Mutating an antibody Fv against a DUF2442 protein

The target was a bacterial DUF2442 domain-containing protein: MLHLIKQINRVEPFKLNVLFNTGETKTVDLNQKLIDWSRSENSKFKDLLNPDYFMTVKLNTDLETVYWDNGIDFCPDSLYDWGK

The starting Fv, numbered sequentially along each chain, was: VH: EVQLLESGGGLVQPGGSLRLSCAASGFTFSKYAMMWVRQAPGKGLEWVSSIDAEGHVRFYADTVKGRFTISRDNSKNTLYLQMNSLRAEDTAVYYCARVKGKDSPEISYWGQGTLVTVSS VL: QSALTQPASVSGSPGQSITISCTGTSSDVRISNSVSWYQQHPGKAPKLMIYDVSKRPSGVSNRFSGSKSGNTASLTISGLQAEDEADYYCSSSADISTYVFGTGTKVTVL

Structure prediction before any mutation:
């Protein structure tokens, strides 16, 4: 099933609470994912381990995804599967 | 034999949308990160977007972020690029590319490309 | 849009050796230990010639060799042949979070 992000309700370092197109609201803890992806010296994922930068996450209302200005997003289906 | 076959290119007006597909065969698709790379007529190669092997994390060049979405369906061995709010400068041949991995980004296989023309 | 700097063109006669440079342009666009080179004939998709600075994929002639010194990577083509006439692009990126190509070099065989 294809999931889309309708709304970002709440952001904390390093958690997102989002509303999906299913009507479900879930909290996704991204801390370990960010650590796993931040191993390369020049990885843009290291920016997301900065709490102030993580808090700048945006919703793209046309694509219905979350993203950061440095060009990173997480697939909504993955956020749904990881969410609680 | 590794094959990557792009489709979905065509002529579209500025502000329009297009979805590209890349059918993969000859390898275990789910083990490989993938990229889209474009080349405007008579110009050089420009990285557009990357996605990890499982489809969890996606990366975009500054020139396309907020307008394009990369995705994959590992059950169908297919990579996608959804392109919205298209501009004339998006005119290019778009290549599907297989990389070795997230920390080894050399492109070992390229598709033949599909042409996107954005013109009024 | 950042790119690694390459000469616009390089030429040589059959049997000669030529070298194409690829130079970082800023602290964010630089040559790392992950350097690749791609060959592109007109109307064709690019083909990987060199990866990890100096390694050749299976099926690539040993006439192609790569090296790196500081912020400059180099591709050397020895024993230049007519089929080597193509565009060549370098790239250097540590992972898939960003990817940077060089500006491209047209190789002409005289």
């Amino acid at each position: 099933m294809l999931h889309l992000i309708k709304q970002i309700n709440r952001v904390e370092p390093f958690k997102l609470n989002v509303l999906f197109n299913t009507g479900e609201t879930k909290t996704v803890d991204l801390n370990q994912k960010l650590i796993d992806w931040s191993r390369s010296e020049n990885s843009k994922f290291k920016d997301l381990l900065n709490p102030d930068y993580f808090m700048t996450v945006k919703l793209n209302t046309d694509l219905e995804t979350v993203y950061w200005d440095n060009g990173i997003d997480f697939c909504p289906d993955s956020l749904y599967d990881w969410g609680k | 034999e590794v094959q990557l076959l792009e489709s979905g290119g065509g002529l579209v007006q500025p502000g329009g949308s297009l979805r590209l597909s890349c059918a993969a065969s000859g390898f275990t698709f789910s083990k490989y990160a993938m990229m889209w790379v474009r080349q405007a007529p008579g110009k050089g190669l420009e990285w557009v977007s990357s996605i990890d092997a499982e489809g969890h994390v996606r990366f975009y060049a500054d020139t396309v972020k907020g307008r394009f979405t990369i995705s994959r369906d590992n059950s169908k061995n297919t990579l996608y690029l959804q392109m919205n709010s298209l501009r004339a400068e998006d005119t290019a041949v778009y290549y599907c590319a297989r990389v070795k991995g997230k920390d080894s980004p050399e492109i070992s296989y390229w598709g033949q490309g599909t042409l996107v023309t954005v013109s009024s | 849009q950042s790119a690694l700097t390459q000469p616009a063109s390089v030429s040589g006669s059959p049997g000669q050796s030529i070298t194409i440079s690829c130079t970082g342009t800023s602290s964010d666009v630089r040559i790392s230990n992950s350097v690749s080179w791609y060959q592109q004939h007109p109307g064709k998709a690019p083909k990987l010639m060199i990866y990890d600075v100096s390694k050749r994929p299976s099926g690539v002639s040993n006439r192609f060799s790569g090296s790196k010194s500081g912020n400059t990577a180099s591709l050397t083509i020895s024993g230049l042949q007519a089929e080597d006439e193509a565009d060549y692009y370098c790239s250097s990126s540590a992972d898939i979070s960003t990817y940077v190509f060089g500006t491209g070099t047209k190789v002409t065989v005289l």

Nothing was measured in a lab, so every structure and outcome here is a computed prediction.

The first mutant combined heavy-chain His56Lys and Phe59Tyr with light-chain Arg30Leu. It was predicted to be a far weaker binder than the template, the best design so far. His56 had hydrogen-bonded to target Cys75 and Ser78, Phe59 had rested against target Trp37, Phe45 and Ile72, and Arg30 had formed a salt bridge with target Glu41. The mutant could not be placed reliably, leaving the cause open.

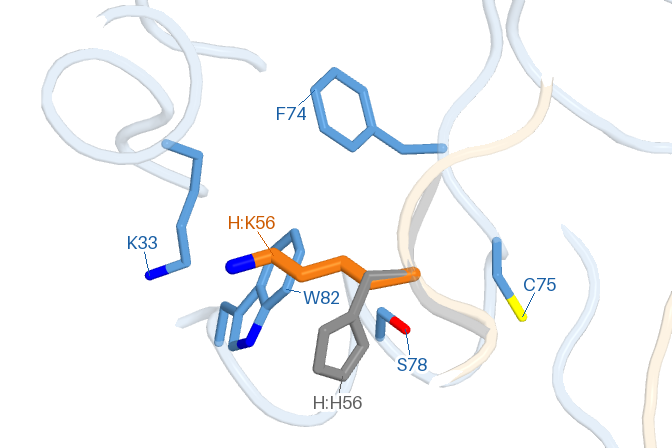
Heavy-chain His56Lys overlaid on the template's pose near target Cys75, Ser78 and Trp82, with the old side chain gray, the new one orange and target residues blue. The close-ups each come from a single predicted structure, whose polar contacts are dashed; a bond that most other predictions lack is treated as absent in the text.

Heavy-chain His56Leu and Phe59Trp with light-chain Asp95Thr sharply reduced predicted binding. Leucine lacks histidine's polar ring, tryptophan needs extra room, and threonine removed the charge from a residue that had hydrogen-bonded to target Ser40. With no dependable pose, any of these could have been responsible.

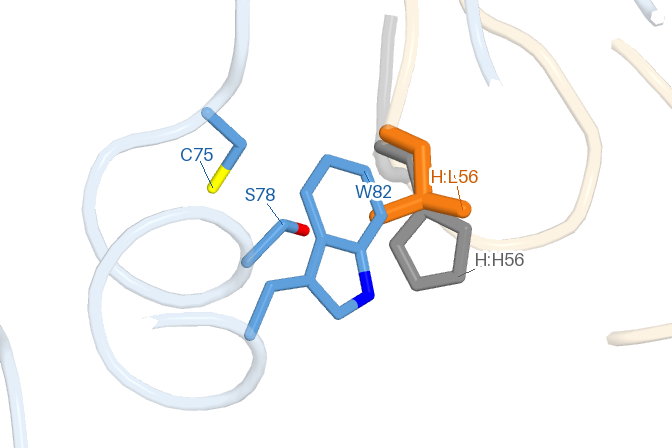
Heavy-chain His56Leu overlaid on the template's pose near target Cys75, Ser78 and Trp82.

With heavy-chain Gly55Leu alone, the binder was expected to fall far short of the template. Gly55, in CDR-H2, had only grazed target Cys75 and Ser78. The mutant's position was uncertain, but a bulky side chain may have crowded the site or strained the loop.

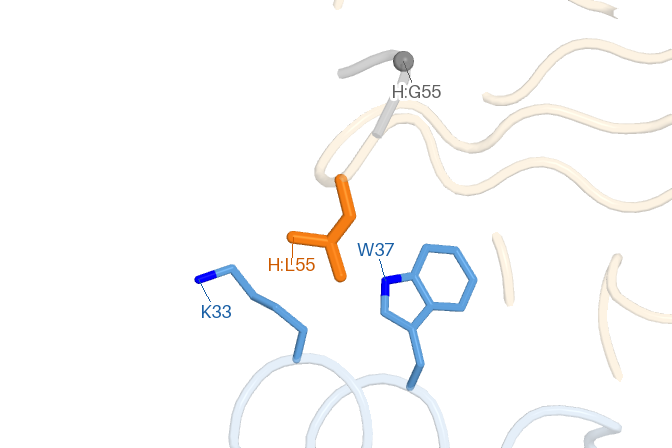
Heavy-chain Gly55Leu overlaid on the template's pose near target Lys33 and Trp37.

Heavy-chain His56Val strongly disfavored the modelled interaction. No convincing pose emerged, but this single mutation showed that the position mattered. Histidine had bonded to target Ser78 while lying against Trp82 there, a mix of polar and aromatic contact that valine probably could not supply.

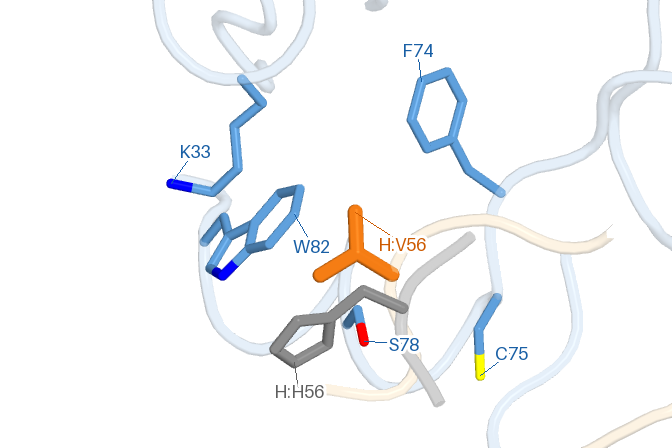
Heavy-chain His56Val near target Cys75, Ser78 and Trp82.

Heavy-chain His56Ser and Arg58Asn with light-chain Ala94Gln made predicted binding much worse, with no settled pose. Ala94 had only brushed target Ser40, whereas Arg58 had held target Asp73 through both a backbone hydrogen bond and a salt bridge. Losing that charge along with the histidine ring plausibly weakened two neighboring anchors.

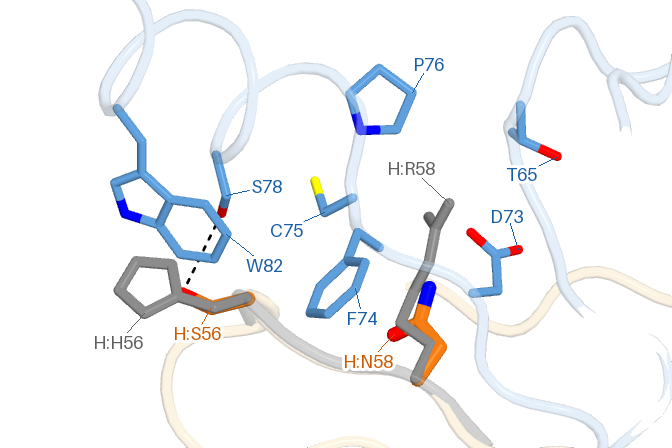
Heavy-chain Arg58Asn and His56Ser near target Asp73, Cys75, Ser78 and Trp82.

For heavy-chain Gly55Leu with light-chain Ile96Glu, the computed verdict was unfavorable. Ile96 had leaned on target Trp37, a greasy neighbor for a charged glutamate. Yet the drop was smaller than with Gly55Leu alone, and without a trustworthy pose that difference went unexplained.

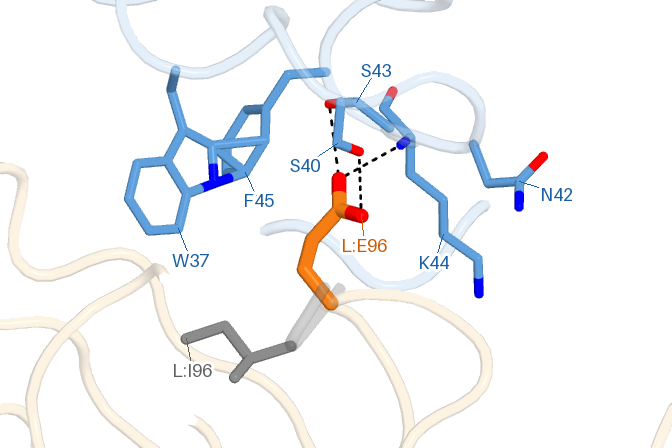
Light-chain Ile96Glu near target Trp37, Lys44 and Phe45.

Heavy-chain Gly55Ser and Phe59Met with light-chain Ile96Phe gave a predicted binder comparable to the template, which was retained. Ser55 gained a backbone hydrogen bond to target Ser78. Met59 kept only target Ile72, Phe96 made no lasting contact, and light-chain Ser97 picked up target Phe45. Gains may have offset losses, and an aromatic ring at heavy-chain 59 seemed dispensable.

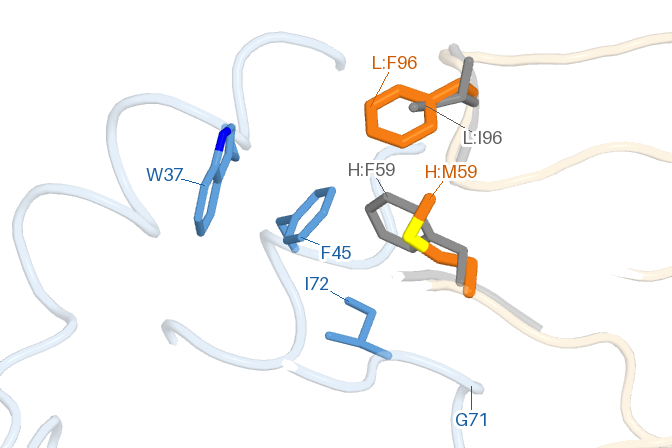
Heavy-chain Phe59Met and light-chain Ile96Phe near target Trp37, Phe45 and Ile72.

Heavy-chain Gly55Phe with light-chain Ala94Asn and Ser97Glu cut predicted binding steeply. Ser97 had hydrogen-bonded to the backbone of target Lys44, and glutamate lacks its hydroxyl. Bulk at heavy-chain 55 was another suspect, but the mutant had no reliable pose to separate these ideas.

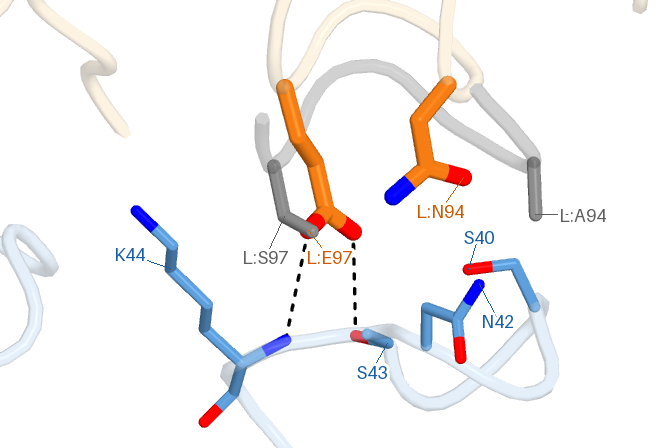
Light-chain Ser97Glu and Ala94Asn near target Ser40, Asn42 and Lys44.

With heavy-chain Arg58Pro and Asp103Glu plus light-chain Ala94Gly, the binder was predicted to underperform the template badly, and its placement was unclear. Asp103 and Ala94 had merely skimmed target Ser40. Proline was the likeliest cause, since it has neither the charge nor the backbone NH to pair with target Asp73.

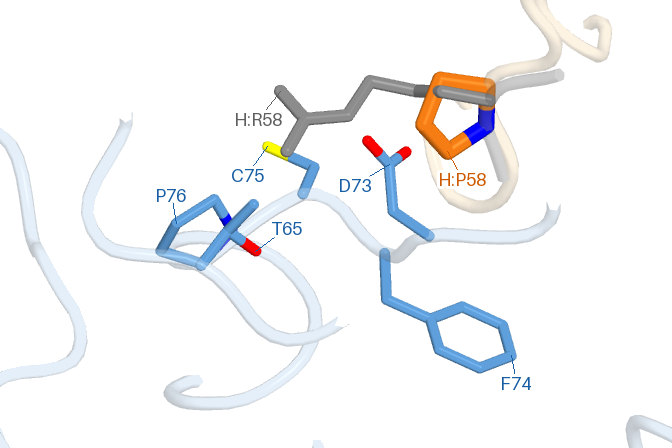
Heavy-chain Arg58Pro near target Asp73, Phe74 and Cys75.

Light-chain Asn33Lys and Ser97Thr favored the modelled interaction, and this mutant became the template. Position 33 made no stable contact either way. Thr97 kept the bond to target Lys44's backbone and added packing against target Phe45, while light-chain Thr98 reached Lys44 too. Heavy-chain Asp52 and Lys102 left target Trp37, and light-chain Asp95 lost its bond to target Ser40. Threonine's extra methyl may have helped, though neither mutation was tested alone.

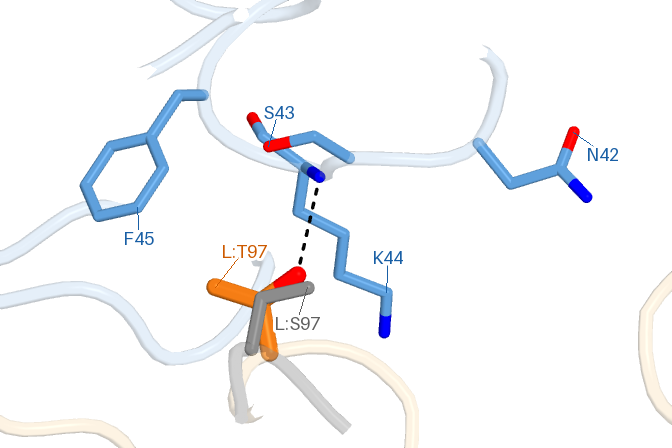
Light-chain Ser97Thr near target Lys44 and Phe45.

Heavy-chain Phe59Val with light-chain Arg30Lys and Ile96Val improved predicted binding, and all three were carried forward. Phe59, by then lying against target Lys44, Asn70, Gly71 and Ile72, gave way to a valine touching only Ile72. Lys30 preserved a hydrogen bond to target Asn42, position 96 stayed out of steady contact, and heavy-chain Asp103 lost a salt bridge to target Arg39. These contacts did not explain the gain.

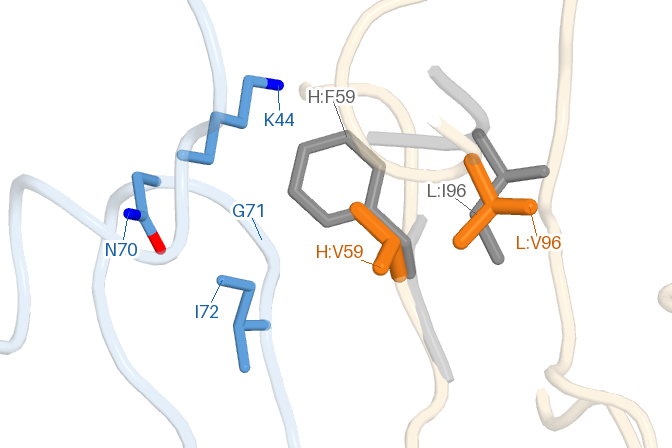
Heavy-chain Phe59Val and light-chain Ile96Val near target Lys44, Gly71 and Ile72.

For heavy-chain Gly55Ser and Arg58Val with light-chain Asp95Ser, the computed verdict was strongly unfavorable, with no credible pose. Ser55 had been tolerated in an earlier combination. Suspicion therefore fell on losing Arg58's salt bridge to target Asp73, or on shortening Asp95, which now hydrogen-bonded to target Ser43.

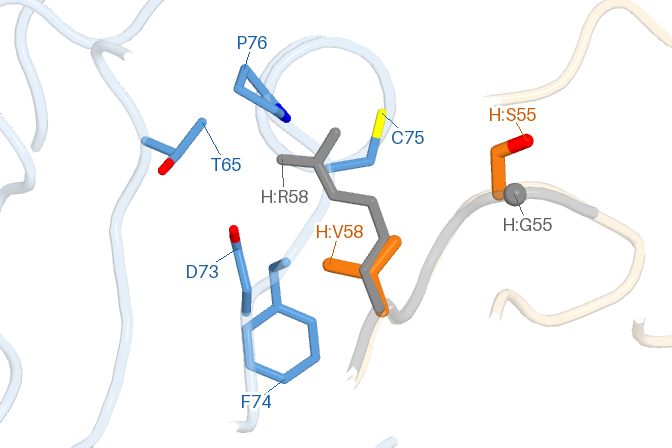
Heavy-chain Arg58Val and Gly55Ser near target Asp73, Cys75 and Pro76.

Heavy-chain Arg58Ser and Val59Ile gave a weaker predicted binder than the template. Ser58 kept the backbone bond to target Asp73 but lost the salt bridge and the packing against target Asp73 and Cys75. Ile59 added target Gly71 to its Ile72 contact. Backbone pairing alone apparently could not replace arginine's side chain, although the mutations were not separated.

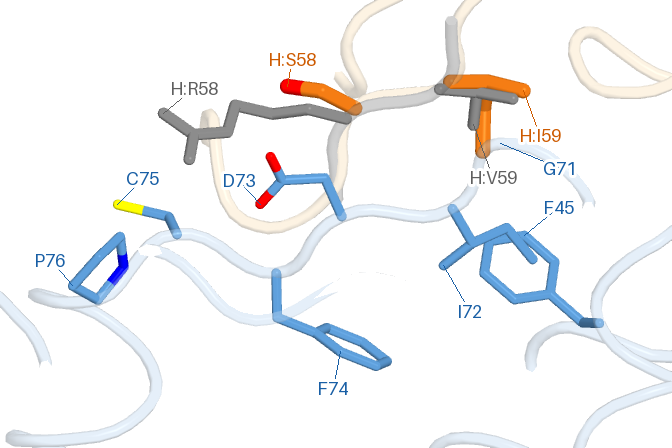
Heavy-chain Arg58Ser and Val59Ile near target Gly71, Ile72 and Asp73.

Light-chain Lys30Arg and Ser32Val did essentially nothing to predicted binding and were not kept. Arg30 only brushed target Asn42 where lysine had hydrogen-bonded, and position 32 grazed the same residue before and after. That bond therefore seemed to contribute little.

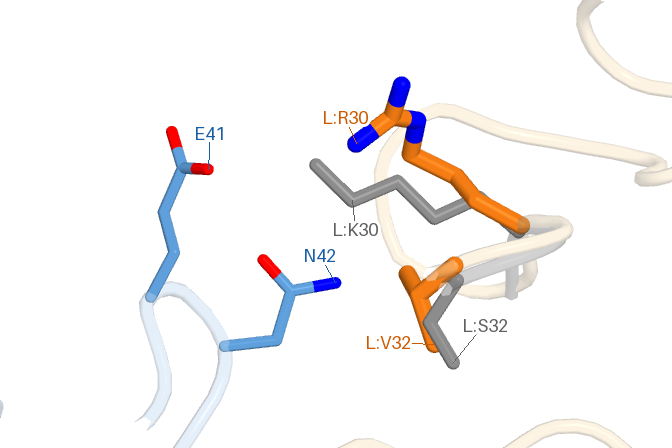
Light-chain Lys30Arg and Ser32Val near target Glu41 and Asn42.

With heavy-chain Tyr32Asp in place, the binder was predicted to outbind the template, and replaced it. Neither side chain at this CDR-H1 position made steady contact with the target. Light-chain Ser32 gained a hydrogen bond to target Asn42, so the benefit may have been indirect, through a mechanism the contacts did not reveal.

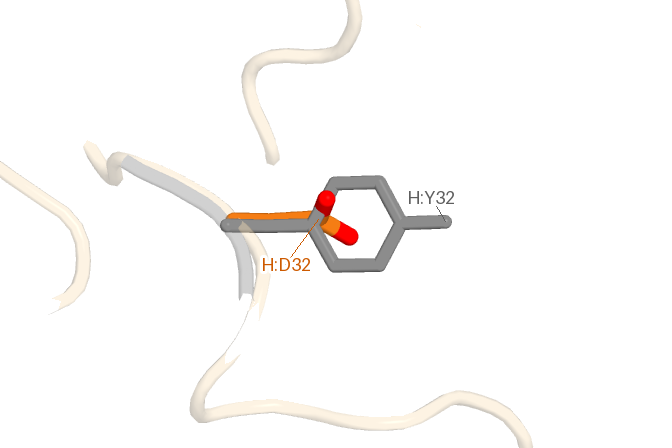
Heavy-chain Tyr32Asp, with no target residue close enough to draw.

Heavy-chain Ile107Leu left the modelled interaction about the same and was not adopted. This CDR-H3 position had no lasting target contact with either of the two similar hydrophobic side chains.

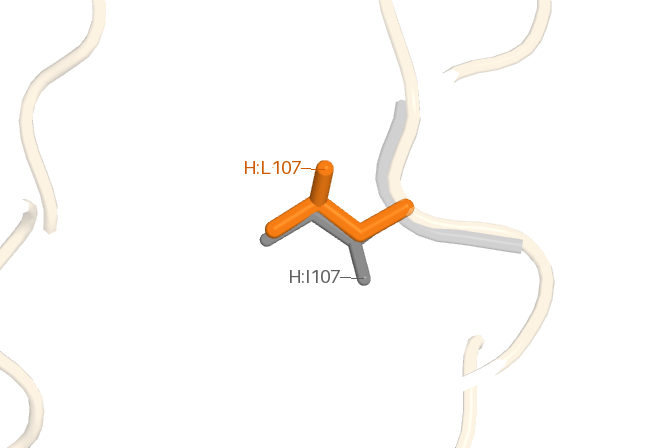
Heavy-chain Ile107Leu, with no target residue close enough to draw.

The best design carried heavy-chain Tyr32Asp and Phe59Val with light-chain Arg30Lys, Asn33Lys, Ile96Val and Ser97Thr. It had a confidently modelled interface and was predicted to bind far better than the starting Fv: VH: EVQLLESGGGLVQPGGSLRLSCAASGFTFSKDAMMWVRQAPGKGLEWVSSIDAEGHVRVYADTVKGRFTISRDNSKNTLYLQMNSLRAEDTAVYYCARVKGKDSPEISYWGQGTLVTVSS VL: QSALTQPASVSGSPGQSITISCTGTSSDVKISKSVSWYQQHPGKAPKLMIYDVSKRPSGVSNRFSGSKSGNTASLTISGLQAEDEADYYCSSSADVTTYVFGTGTKVTVL

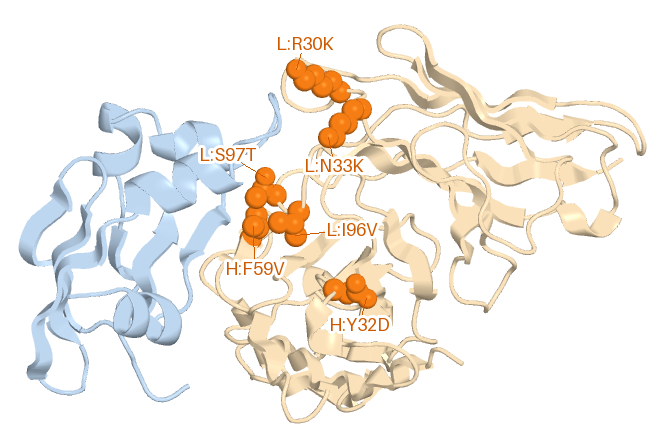
The final complex, with the target pale blue, the binder pale orange and side chains that differ from the start as orange spheres.

The predictions favored a heavy chain whose residues 56, 58 and 60 paired backbone to backbone with target Cys75, Asp73 and Gly71. Along that stretch they favored histidine at 56 for target Ser78 and Trp82, and arginine at 58 for target Asp73. Between them, hydrophobic Val57, never mutated, sat against target Trp37, Phe45 and Phe74. Valine sufficed at heavy-chain 59, and aspartate was preferred to tyrosine at heavy-chain 32 without touching the target.

On the light chain, the favored design used polar side chains along the target's Asn42 to Lys44 stretch, notably Asp95 for target Ser43 and Thr97, with a hydroxyl for target Lys44's backbone and a methyl to pack near Phe45. Above all, the predictions argued against bulk at heavy-chain 55 and against replacing heavy-chain His56 or Arg58, though the evidence for Arg58 came only from combined mutations.